Sequence Changes in a Minibinder Against an RHS Repeat Protein from Selenomonas

The target was an RHS repeat protein from Selenomonas, and the sequence used may represent one domain of it.

Target sequence: MLLSYRYDELGRKISQTDITGRQVNNRFDKSNQLVDICNEFDQSIVSFARDADGAIQKITHANGMWQDIAYDADKNIVSLTVATPDKILAQNTYRYDGNGQRIEKNELTGHNTTL

Starting binder sequence: MPYPVLILENGDADQADYETDTPPEEVYKLISSSDSDGLPEQVPVRNVRTGEVRKVDADRLIFLN

Backbone model:
Amino acid sequence: MLLSYRYDELGRKISQTDITGRQVNNRFDKSNQLVDICNEFDQSIVSFARDADGAIQKITHANGMWQDIAYDADKNIVSLTVATPDKILAQNTYRYDGNGQRIEKNELTGHNTTL
Amino acid sequence: MPYPVLILENGDADQADYETDTPPEEVYKLISSSDSDGLPEQVPVRNVRTGEVRKVDADRLIFLN
């Protein structure tokens, strides 16, 4: 099975098939931002909600798992929650140096990890 | 069995065709507090089209499973 990509007239990748034959289809909003990825049966695999600046604020998976993401002015991730419908899997904050390198991870379970 | 992923960069999803050999359960452990202490938080990710491998922070992976 060969890799296959399809593009619309705006040059956006609208479909891909991997070497195993699995196909995913990308959907975009009016601002050319990716909002949904579906399988070949038009069932959502993952969807995206965006903040006022257009950055991905929430990721929702078909199995009900979700991620909430916040950013600083430079689009560095400053907080992340990963959860299932039943429990929080991770709840982290991060700090960055002047070069955008991640220098601190704070895990809301009481451990601080310097990276 | 490789897992197809997108990479979150600059607030958007990089649409190149990426995959990782690290299962989603292990990636979420690398993100979570109980499993991330003392372990590398980066995950090897392969660009399927070019073959290039890069290490990517675990919290930037978006699984397409």
């Amino acid at each position: 099975m060969l890799l296959s990509y399809r593009y619309d007239e705006l040059g956006r990748k609208i479909s891909q098939t991997d070497i195993t034959g699995r196909q995913v289809n990308n959907r975009f909003d009016k601002s050319n931002q990716l909002v949904d990825i579906c399988n070949e049966f038009d069932q959502s695999i993952v969807s995206f909600a965006r903040d006022a600046d257009g950055a991905i604020q929430k990721i929702t998976h078909a199995n009900g798992m979700w991620q909430d993401i916040a950013y600083d002015a430079d689009k560095n991730i400053v907080s992340l929650t990963v959860a299932t419908p039943d429990k929080i899997l991770a709840q982290n904050t991060y700090r960055y140096d002047g070069n955008g390198q991640r220098i601190e991870k704070n895990e809301l379970t009481g451990h601080n990890t310097t990276l | 069995m490789p897992y197809p992923v997108l990479i979150l960069e600059n607030g958007d999803a990089d649409q190149a065709d990426y995959e990782t050999d690290t299962p989603p359960e292990e990636v979420y452990k690398l993100i979570s507090s109980s499993d991330s202490d003392g372990l590398p938080e980066q995950v090897p990710v392969r660009n399927v089209r070019t073959g290039e491998v890069r290490k990517v922070d675990a919290d930037r992976l978006i699984f397409l499973n």

All structures here were computed models, and whether a mutation strengthened or weakened binding was likewise a computational prediction that no measurement has confirmed.

1. As for E41Q, the binder was predicted to end up binding about as well as before, so the starting design remained the baseline. Glu41 sat in a binder loop and formed a salt bridge with the target's Lys105. Gln41 had no lasting contact with the target, while the neighbouring binder residues Leu39 and Pro40 gained contacts with the target's Ile103 and Arg102. Glutamine is uncharged and could not replace the salt bridge; the level result suggests that this one ion pair was not essential.

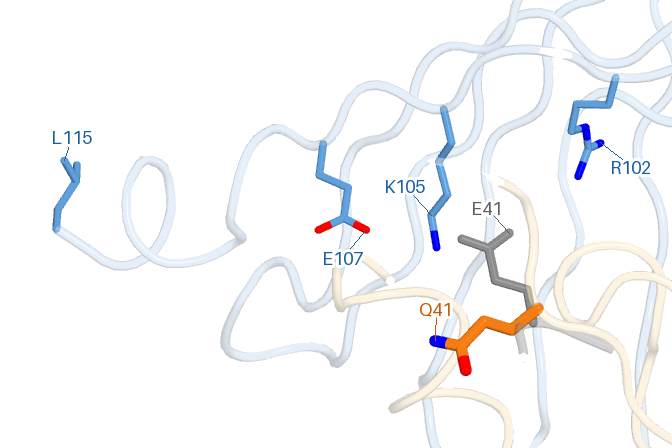
Close-up of E41Q, with the old side chain in gray, the new one in orange and the target's residues, including Arg102, Lys105 and Glu107, in blue. In every panel, a dashed line is a polar contact in that particular model; the description keeps to bonds found in a majority of the models.

2. The next candidate, E9K + S32A, was expected to improve binding, and it became the new baseline. Residue 9, in a binder loop, had no steady contact with the target as either glutamate or lysine. Residue 32, on the binder's first helix, lay against the target's Ala90 both before and after the change. Two salt bridges elsewhere disappeared, from binder Glu41 to target Lys105 and from binder Asp57 to target Arg102. The contacts therefore do not explain the gain, and because the mutations were made together, neither can be credited with it.

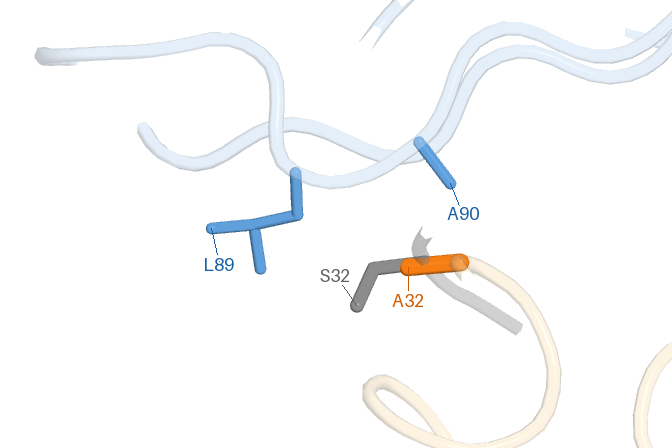
Close-up of S32A, with the target's Leu89 and Ala90.

3. The outcome for I31F + R49H, tested on the new baseline, was poorer predicted binding, and the pair was not carried forward. Ile31, on the first helix, packed against the target's Val82, and its backbone hydrogen-bonded to Asn92 and Lys105. Phe31 touched both Leu80 and Val82 but kept only the backbone bond to Asn92. In the loop at position 49, histidine still packed on the target's Tyr5, as arginine had. Contacts made by the binder's Leu6 and Gln15 were also lost. The missing backbone bond to Lys105 may have contributed, although the two mutations were not separated.

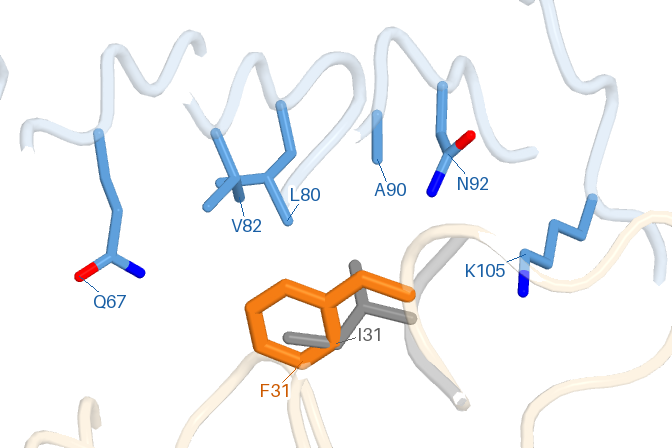
Close-up of I31F, with target residues including Leu80, Val82, Asn92 and Lys105.

4. For this binder, D12W was predicted to hinder binding, and the baseline was unchanged. Asp12, in a binder loop, formed a salt bridge with the target's Arg50. Trp12 packed on the target's Gln33 instead, and the binder lost Leu6's contact with Ile37 and Gln15's hydrogen bond to Asn26. Tryptophan is large and carries no charge, so the likeliest reason for the decline is that it could not pair with the positively charged arginine.

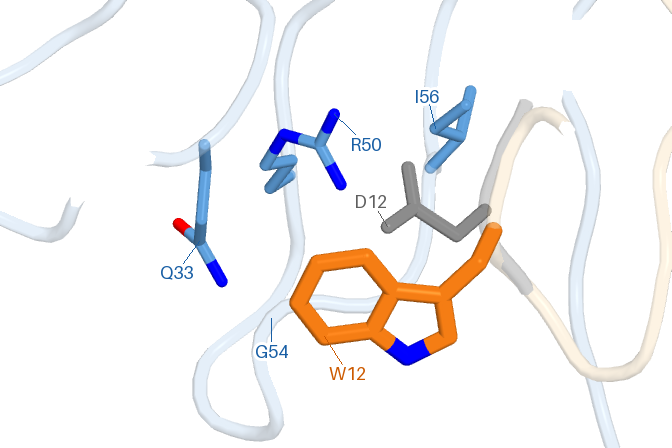
Close-up of D12W, with the target's Gln33, Arg50, Gly54 and Ile56.

5. S34L seemed neutral for binding in the prediction, and the baseline stayed in place. Ser34 lay in the loop after the first helix, where its backbone hydrogen-bonded to the target's Glu107. Leu34 lost that bond but packed against the same glutamate, and the salt bridge between binder Glu41 and target Lys105 reappeared. One kind of contact with Glu107 had been exchanged for another, which may be why little changed overall.

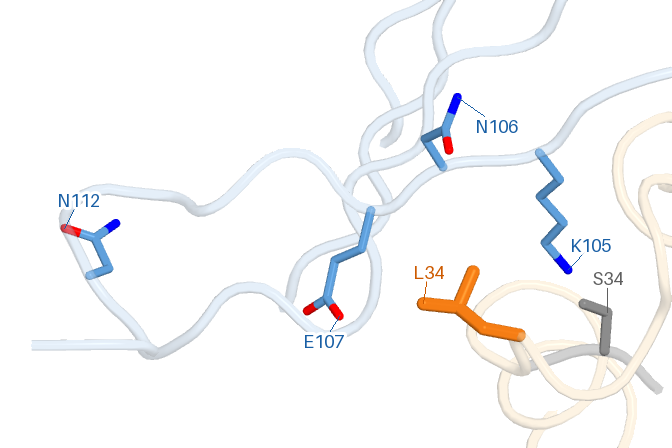
Close-up of S34L, with the target's Lys105, Asn106, Glu107 and Asn112.

6. Within the binder, the P4Y + I62R change was predicted to decrease affinity for the target by a large margin, and it was dropped. Pro4, on the first strand, had no steady target contact, whereas Tyr4 packed on the target's Arg22. Ile62, on the fifth strand, had packed against the target's Phe48 and Ile59. Arg62 kept Ile59, lost Phe48, and both packed on and hydrogen-bonded to Gln67. Placing a charged side chain where a hydrophobic one had met hydrophobic residues is a plausible cause, but the pair was tested only together.

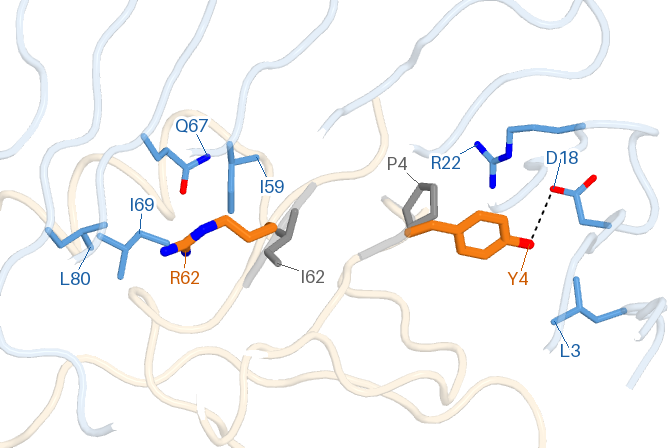
Close-up of P4Y and I62R, with target residues including Arg22, Ile59 and Gln67.

7. As for Q15P, the binder was predicted to end up binding about as well as before, and the baseline was kept. Gln15, in a binder loop, held the target's Lys13 through its backbone, while its side chain hydrogen-bonded to Asn26 and packed on Phe28 and Leu34. Pro15 retained only the backbone bond to Lys13. Proline's side chain cannot form hydrogen bonds, so the unchanged prediction suggests that the glutamine side chain's contacts contributed little.

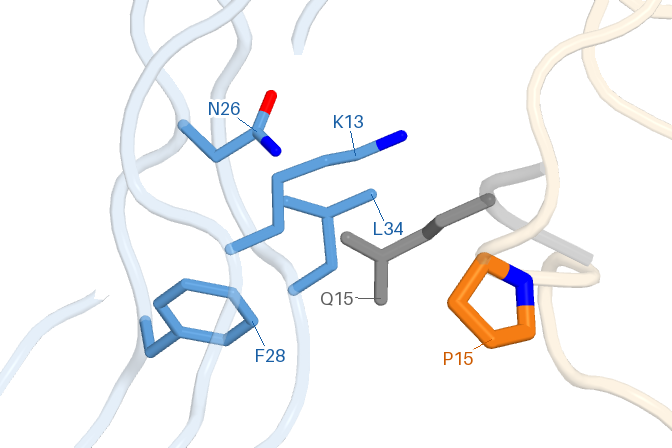
Close-up of Q15P, with the target's Lys13, Asn26, Phe28 and Leu34.

8. A32L was expected to weaken binding, and the baseline kept its alanine. Ala32, on the first helix, packed against the target's Ala90. Leu32 reached both Leu89 and Ala90, yet the binder's Tyr28 and Ile31 each lost their contact with Val82, and Gln15 lost its bond to Asn26. Leucine is considerably larger than alanine, so it may have gained its own contact at the expense of its neighbours on the helix.

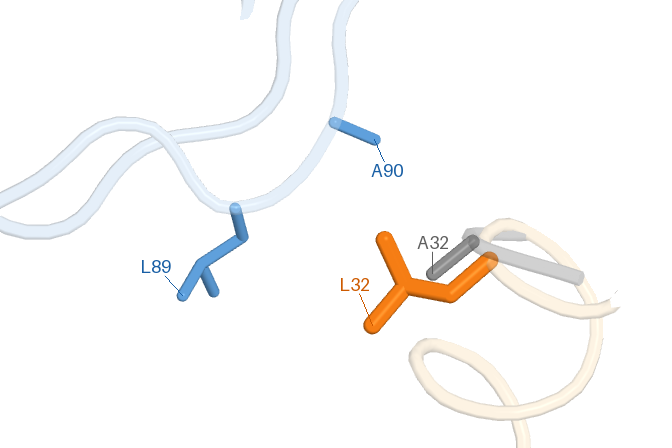
Close-up of A32L, with the target's Leu89 and Ala90.

9. The outcome for I31K was poorer predicted binding, and the mutation was not adopted. This single change returned to the helix position that had packed on the target's Val82 and formed backbone bonds to Asn92 and Lys105. Lys31 packed on Leu80 and Val82, and its side chain hydrogen-bonded to Gln67, but the backbone bond to Lys105 was gone. A new salt bridge between binder Asp17 and target Lys13 did not make up the difference. Lysine also put a positive charge beside hydrophobic target residues, which probably counted against it.

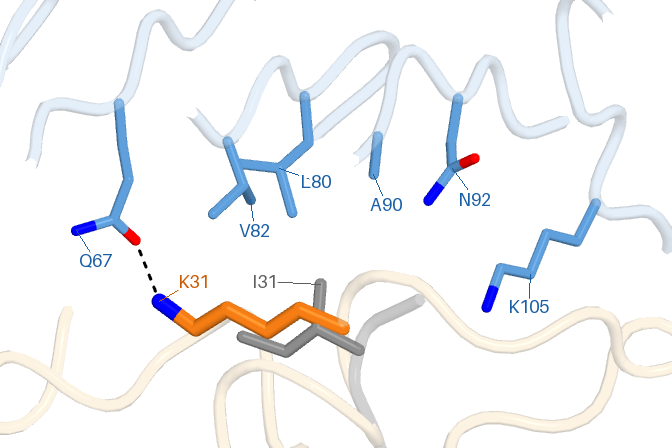
Close-up of I31K, with target residues including Gln67, Leu80, Val82 and Lys105.

10. For this binder, Y28K was predicted to be neutral for binding, and the baseline did not change. Tyr28, on the first helix, packed on the target's Met65 and Val82; Lys28 kept Met65 alone. Nearby, Ile31 lost its contact with Val82, Ala32 its contact with Ala90, and Asp59 its hydrogen bond to the target's Tyr94. So many losses would suggest a weaker interface, and the contacts do not show what offset them.

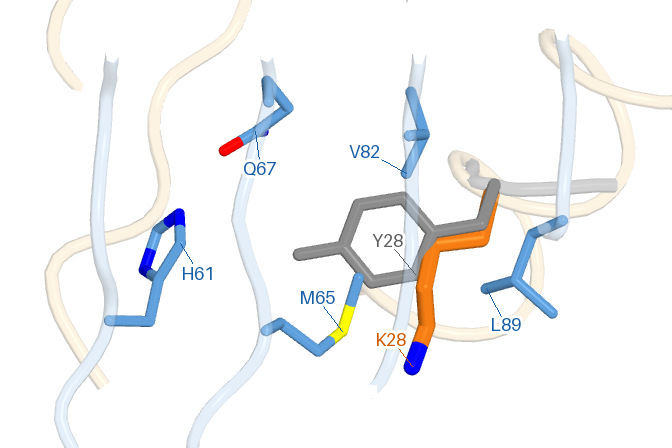
Close-up of Y28K, with target residues including Met65, Val82 and Leu89.

11. Q15N + R49I seemed neutral as well, and the baseline was retained. Asn15 kept the backbone hydrogen bond to the target's Lys13 but lost the side-chain contacts with Asn26, Phe28 and Leu34. In the other loop, Ile49 still packed on the target's Tyr5, as Arg49 had. Binder Asp17 gained a salt bridge with Lys13, while Leu6 lost Ile37. The retained contacts with Lys13 and Tyr5 may account for the level prediction, though opposing effects of the two mutations cannot be excluded.

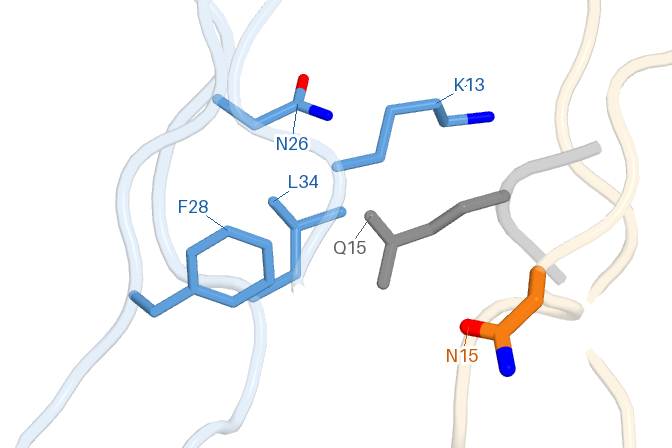
Close-up of Q15N, with the target's Lys13, Asn26, Phe28 and Leu34.

12. Within the binder, the D17E change was not predicted to alter affinity for the target, and the baseline stood. Asp17, in a loop, hydrogen-bonded to the target's Tyr5 and Gln16 and packed on Tyr5. Glu17 kept the bond to Gln16 but exchanged its contacts with Tyr5 for packing on Leu3. Gln15 also lost its packing on Phe28 and Leu34. Both side chains are acidic, and the shared polar contact with Gln16 may have been enough to keep binding level.

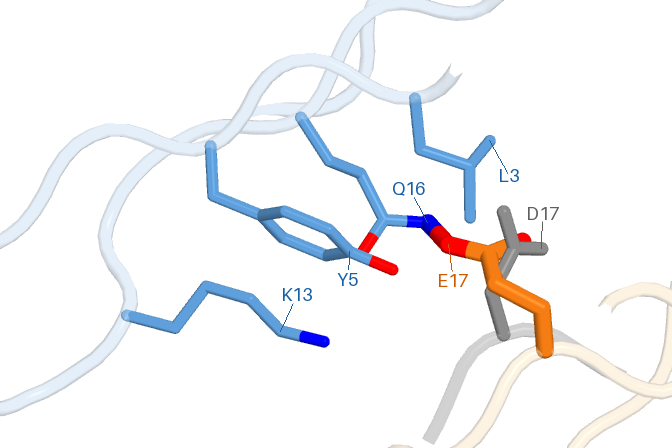
Close-up of D17E, with the target's Leu3, Tyr5, Lys13 and Gln16.

13. As for D12Y, the binder was predicted to end up binding worse, and the aspartate stayed in the baseline. Asp12's salt bridge with the target's Arg50 was lost. Tyr12 packed on Gln33 and Gly54, and its side chain hydrogen-bonded to the backbone of the target's Asp53. The binder's Leu6 and Gln15 lost contacts too. As with tryptophan at this position, an uncharged aromatic residue could not form an ion pair with the arginine, and the new contacts apparently did not compensate.

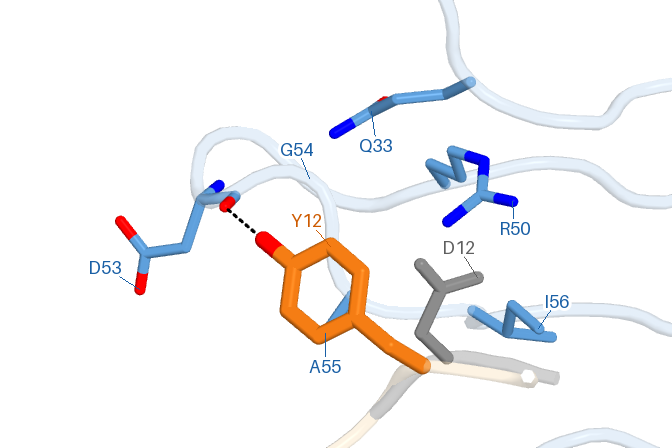
Close-up of D12Y, with target residues including Gln33, Arg50, Asp53 and Gly54.

14. A13S + N65F was expected to leave binding as it was, and neither mutation was carried forward. Residue 13, in a loop, made only marginal contact with the target's Leu34 and Ile56 as alanine or serine. Asn65, at the binder's C-terminal end, was similarly peripheral, whereas Phe65 packed on His61, Asn63 and Met65 of the target and formed a backbone bond to His61. Elsewhere, Gln15 lost its bonds to Lys13 and Asn26, and Leu6 lost Ile37. These losses may have cancelled what the phenylalanine gained.

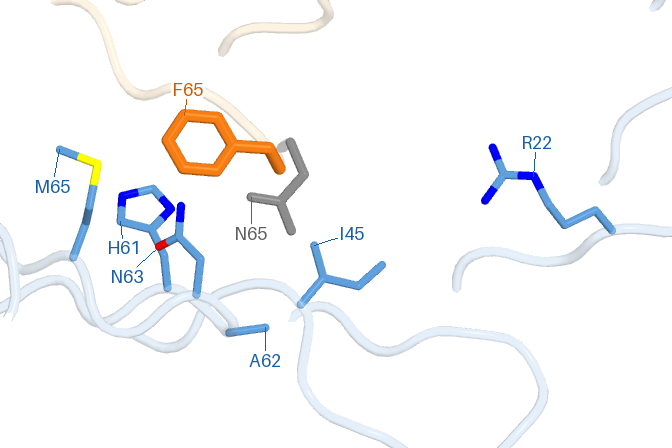
Close-up of N65F, with target residues including His61, Asn63 and Met65.

15. The outcome for D59E was improved predicted binding, and this candidate became the new baseline. Asp59, in a binder loop, hydrogen-bonded to the target's Tyr94 and formed a salt bridge with Arg102. Glu59 kept both contacts, added a salt bridge with Lys105, and packed on Leu80 and Tyr94. The binder's Asp35 also gained a salt bridge with Arg102, although a few contacts were lost elsewhere. Glutamate has the same charge as aspartate on a longer side chain, which probably let it engage both basic residues.

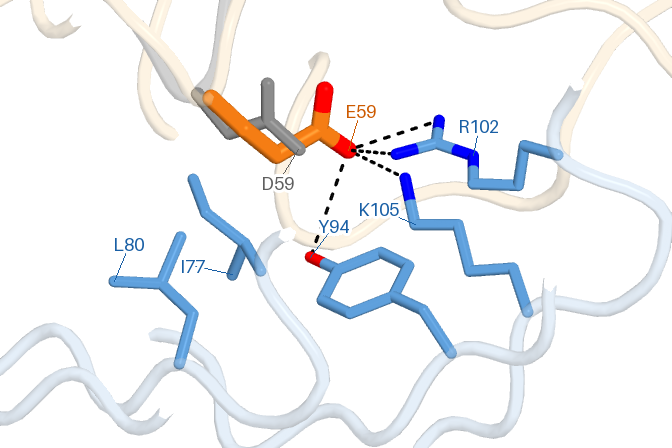
Close-up of D59E, with the target's Ile77, Leu80, Tyr94, Arg102 and Lys105.

16. For this binder, I31P + R49A was predicted to hinder binding severely, and the baseline was unchanged. Ile31 had packed on the target's Leu80 and Val82, with backbone bonds to Asn92 and Lys105; Pro31 had no steady target contact. Ala49 also lost the packing on Tyr5. Leu30 and Ser33 of the binder each lost a backbone bond to Lys105. Proline tends to disrupt helices, which may explain the wider damage around position 31, but the contribution of R49A remains unknown.

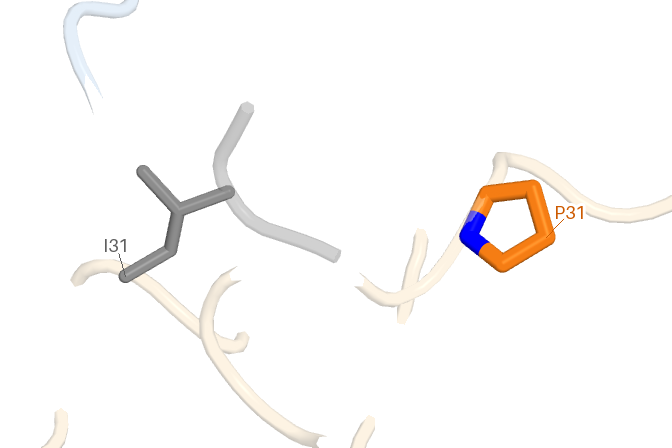
Close-up of I31P, with the old binder laid onto the new pose and no target residue close enough to be drawn.

17. A32H seemed to hurt binding in the prediction, and the baseline kept Ala32. In this baseline the alanine made only slight contact with the target's Leu89, Ala90 and Glu107. His32 remained just as marginal, adding a glancing contact with Lys105. Meanwhile, the binder's Asp35 lost its salt bridges with Arg102 and Lys105, and Glu59 lost its hydrogen bond to Tyr94. The bulkier histidine ring may have disturbed these neighbouring contacts, in keeping with the poorer prediction for leucine here.

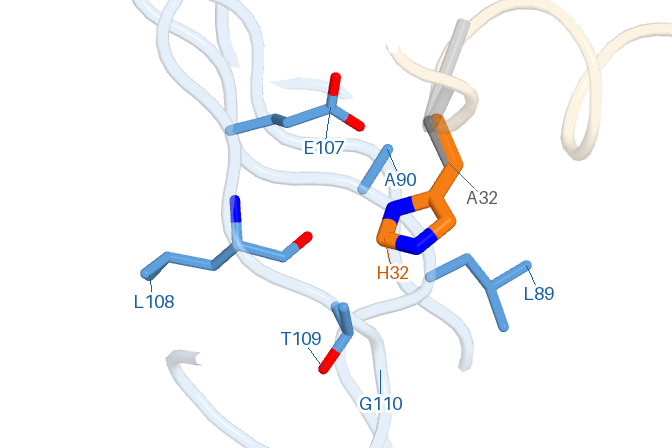
Close-up of A32H, with target residues including Leu89, Ala90 and Glu107.

18. Within the binder, the D17L change was not predicted to alter affinity for the target, and the baseline was left as it stood. Asp17's hydrogen bond to the target's Tyr5 was lost, and Leu17 packed on Gln16 instead. Ala32 regained its packing on Ala90, while Gln15 lost its backbone bond to Lys13. Leucine cannot form a side-chain hydrogen bond, so the bond to Tyr5 was probably of limited value.

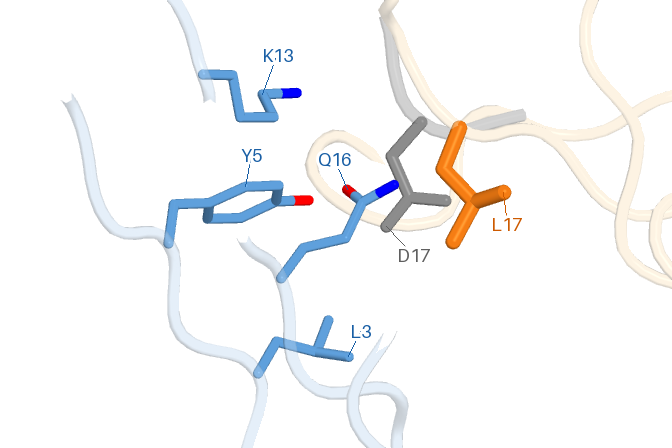
Close-up of D17L, with the target's Leu3, Tyr5, Lys13 and Gln16.

The best design overall was therefore the candidate from the fifteenth trial, which combined E9K, S32A and D59E and was predicted to bind far better than the starting design.

Final binder sequence: MPYPVLILKNGDADQADYETDTPPEEVYKLIASSDSDGLPEQVPVRNVRTGEVRKVDAERLIFLN

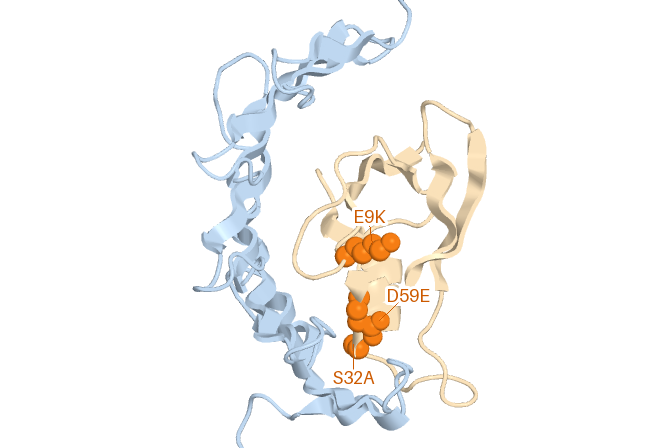
The whole final complex, with the target in pale blue, the binder in pale orange and the side chains that differ from the start shown as orange spheres.

Taken together, the predictions favored a binder that set hydrophobic side chains against the target's hydrophobic residues and acidic ones against its basic residues. At position 31, facing Leu80 and Val82, isoleucine was preferred. Lysine alone was poorer there, and phenylalanine and proline were poorer in pairs with changes at position 49. Every replacement lost the backbone bond to Lys105. Position 62, near Phe48 and Ile59, also appeared to need a hydrophobic residue, although its arginine was tested only alongside P4Y.

Position 12 called for an acidic side chain to pair with Arg50, and large uncharged aromatics were best avoided. Position 59 favored glutamate over aspartate, with Arg102 and Lys105 both within its reach. Position 32 favored a small residue: leucine and histidine were each poorer than alanine, while the advantage of alanine over serine remained tied to E9K.

Other positions appeared more tolerant. Single changes at 15, 17, 28, 34 and 41 left the predictions about level, even where contacts were lost, so the number of contacts alone was a poor guide. The role of position 49, beside Tyr5, was unresolved because it was never changed on its own. For this target, the predictions favored preserving Ile31 and Asp12, keeping position 32 small, and placing glutamate at position 59.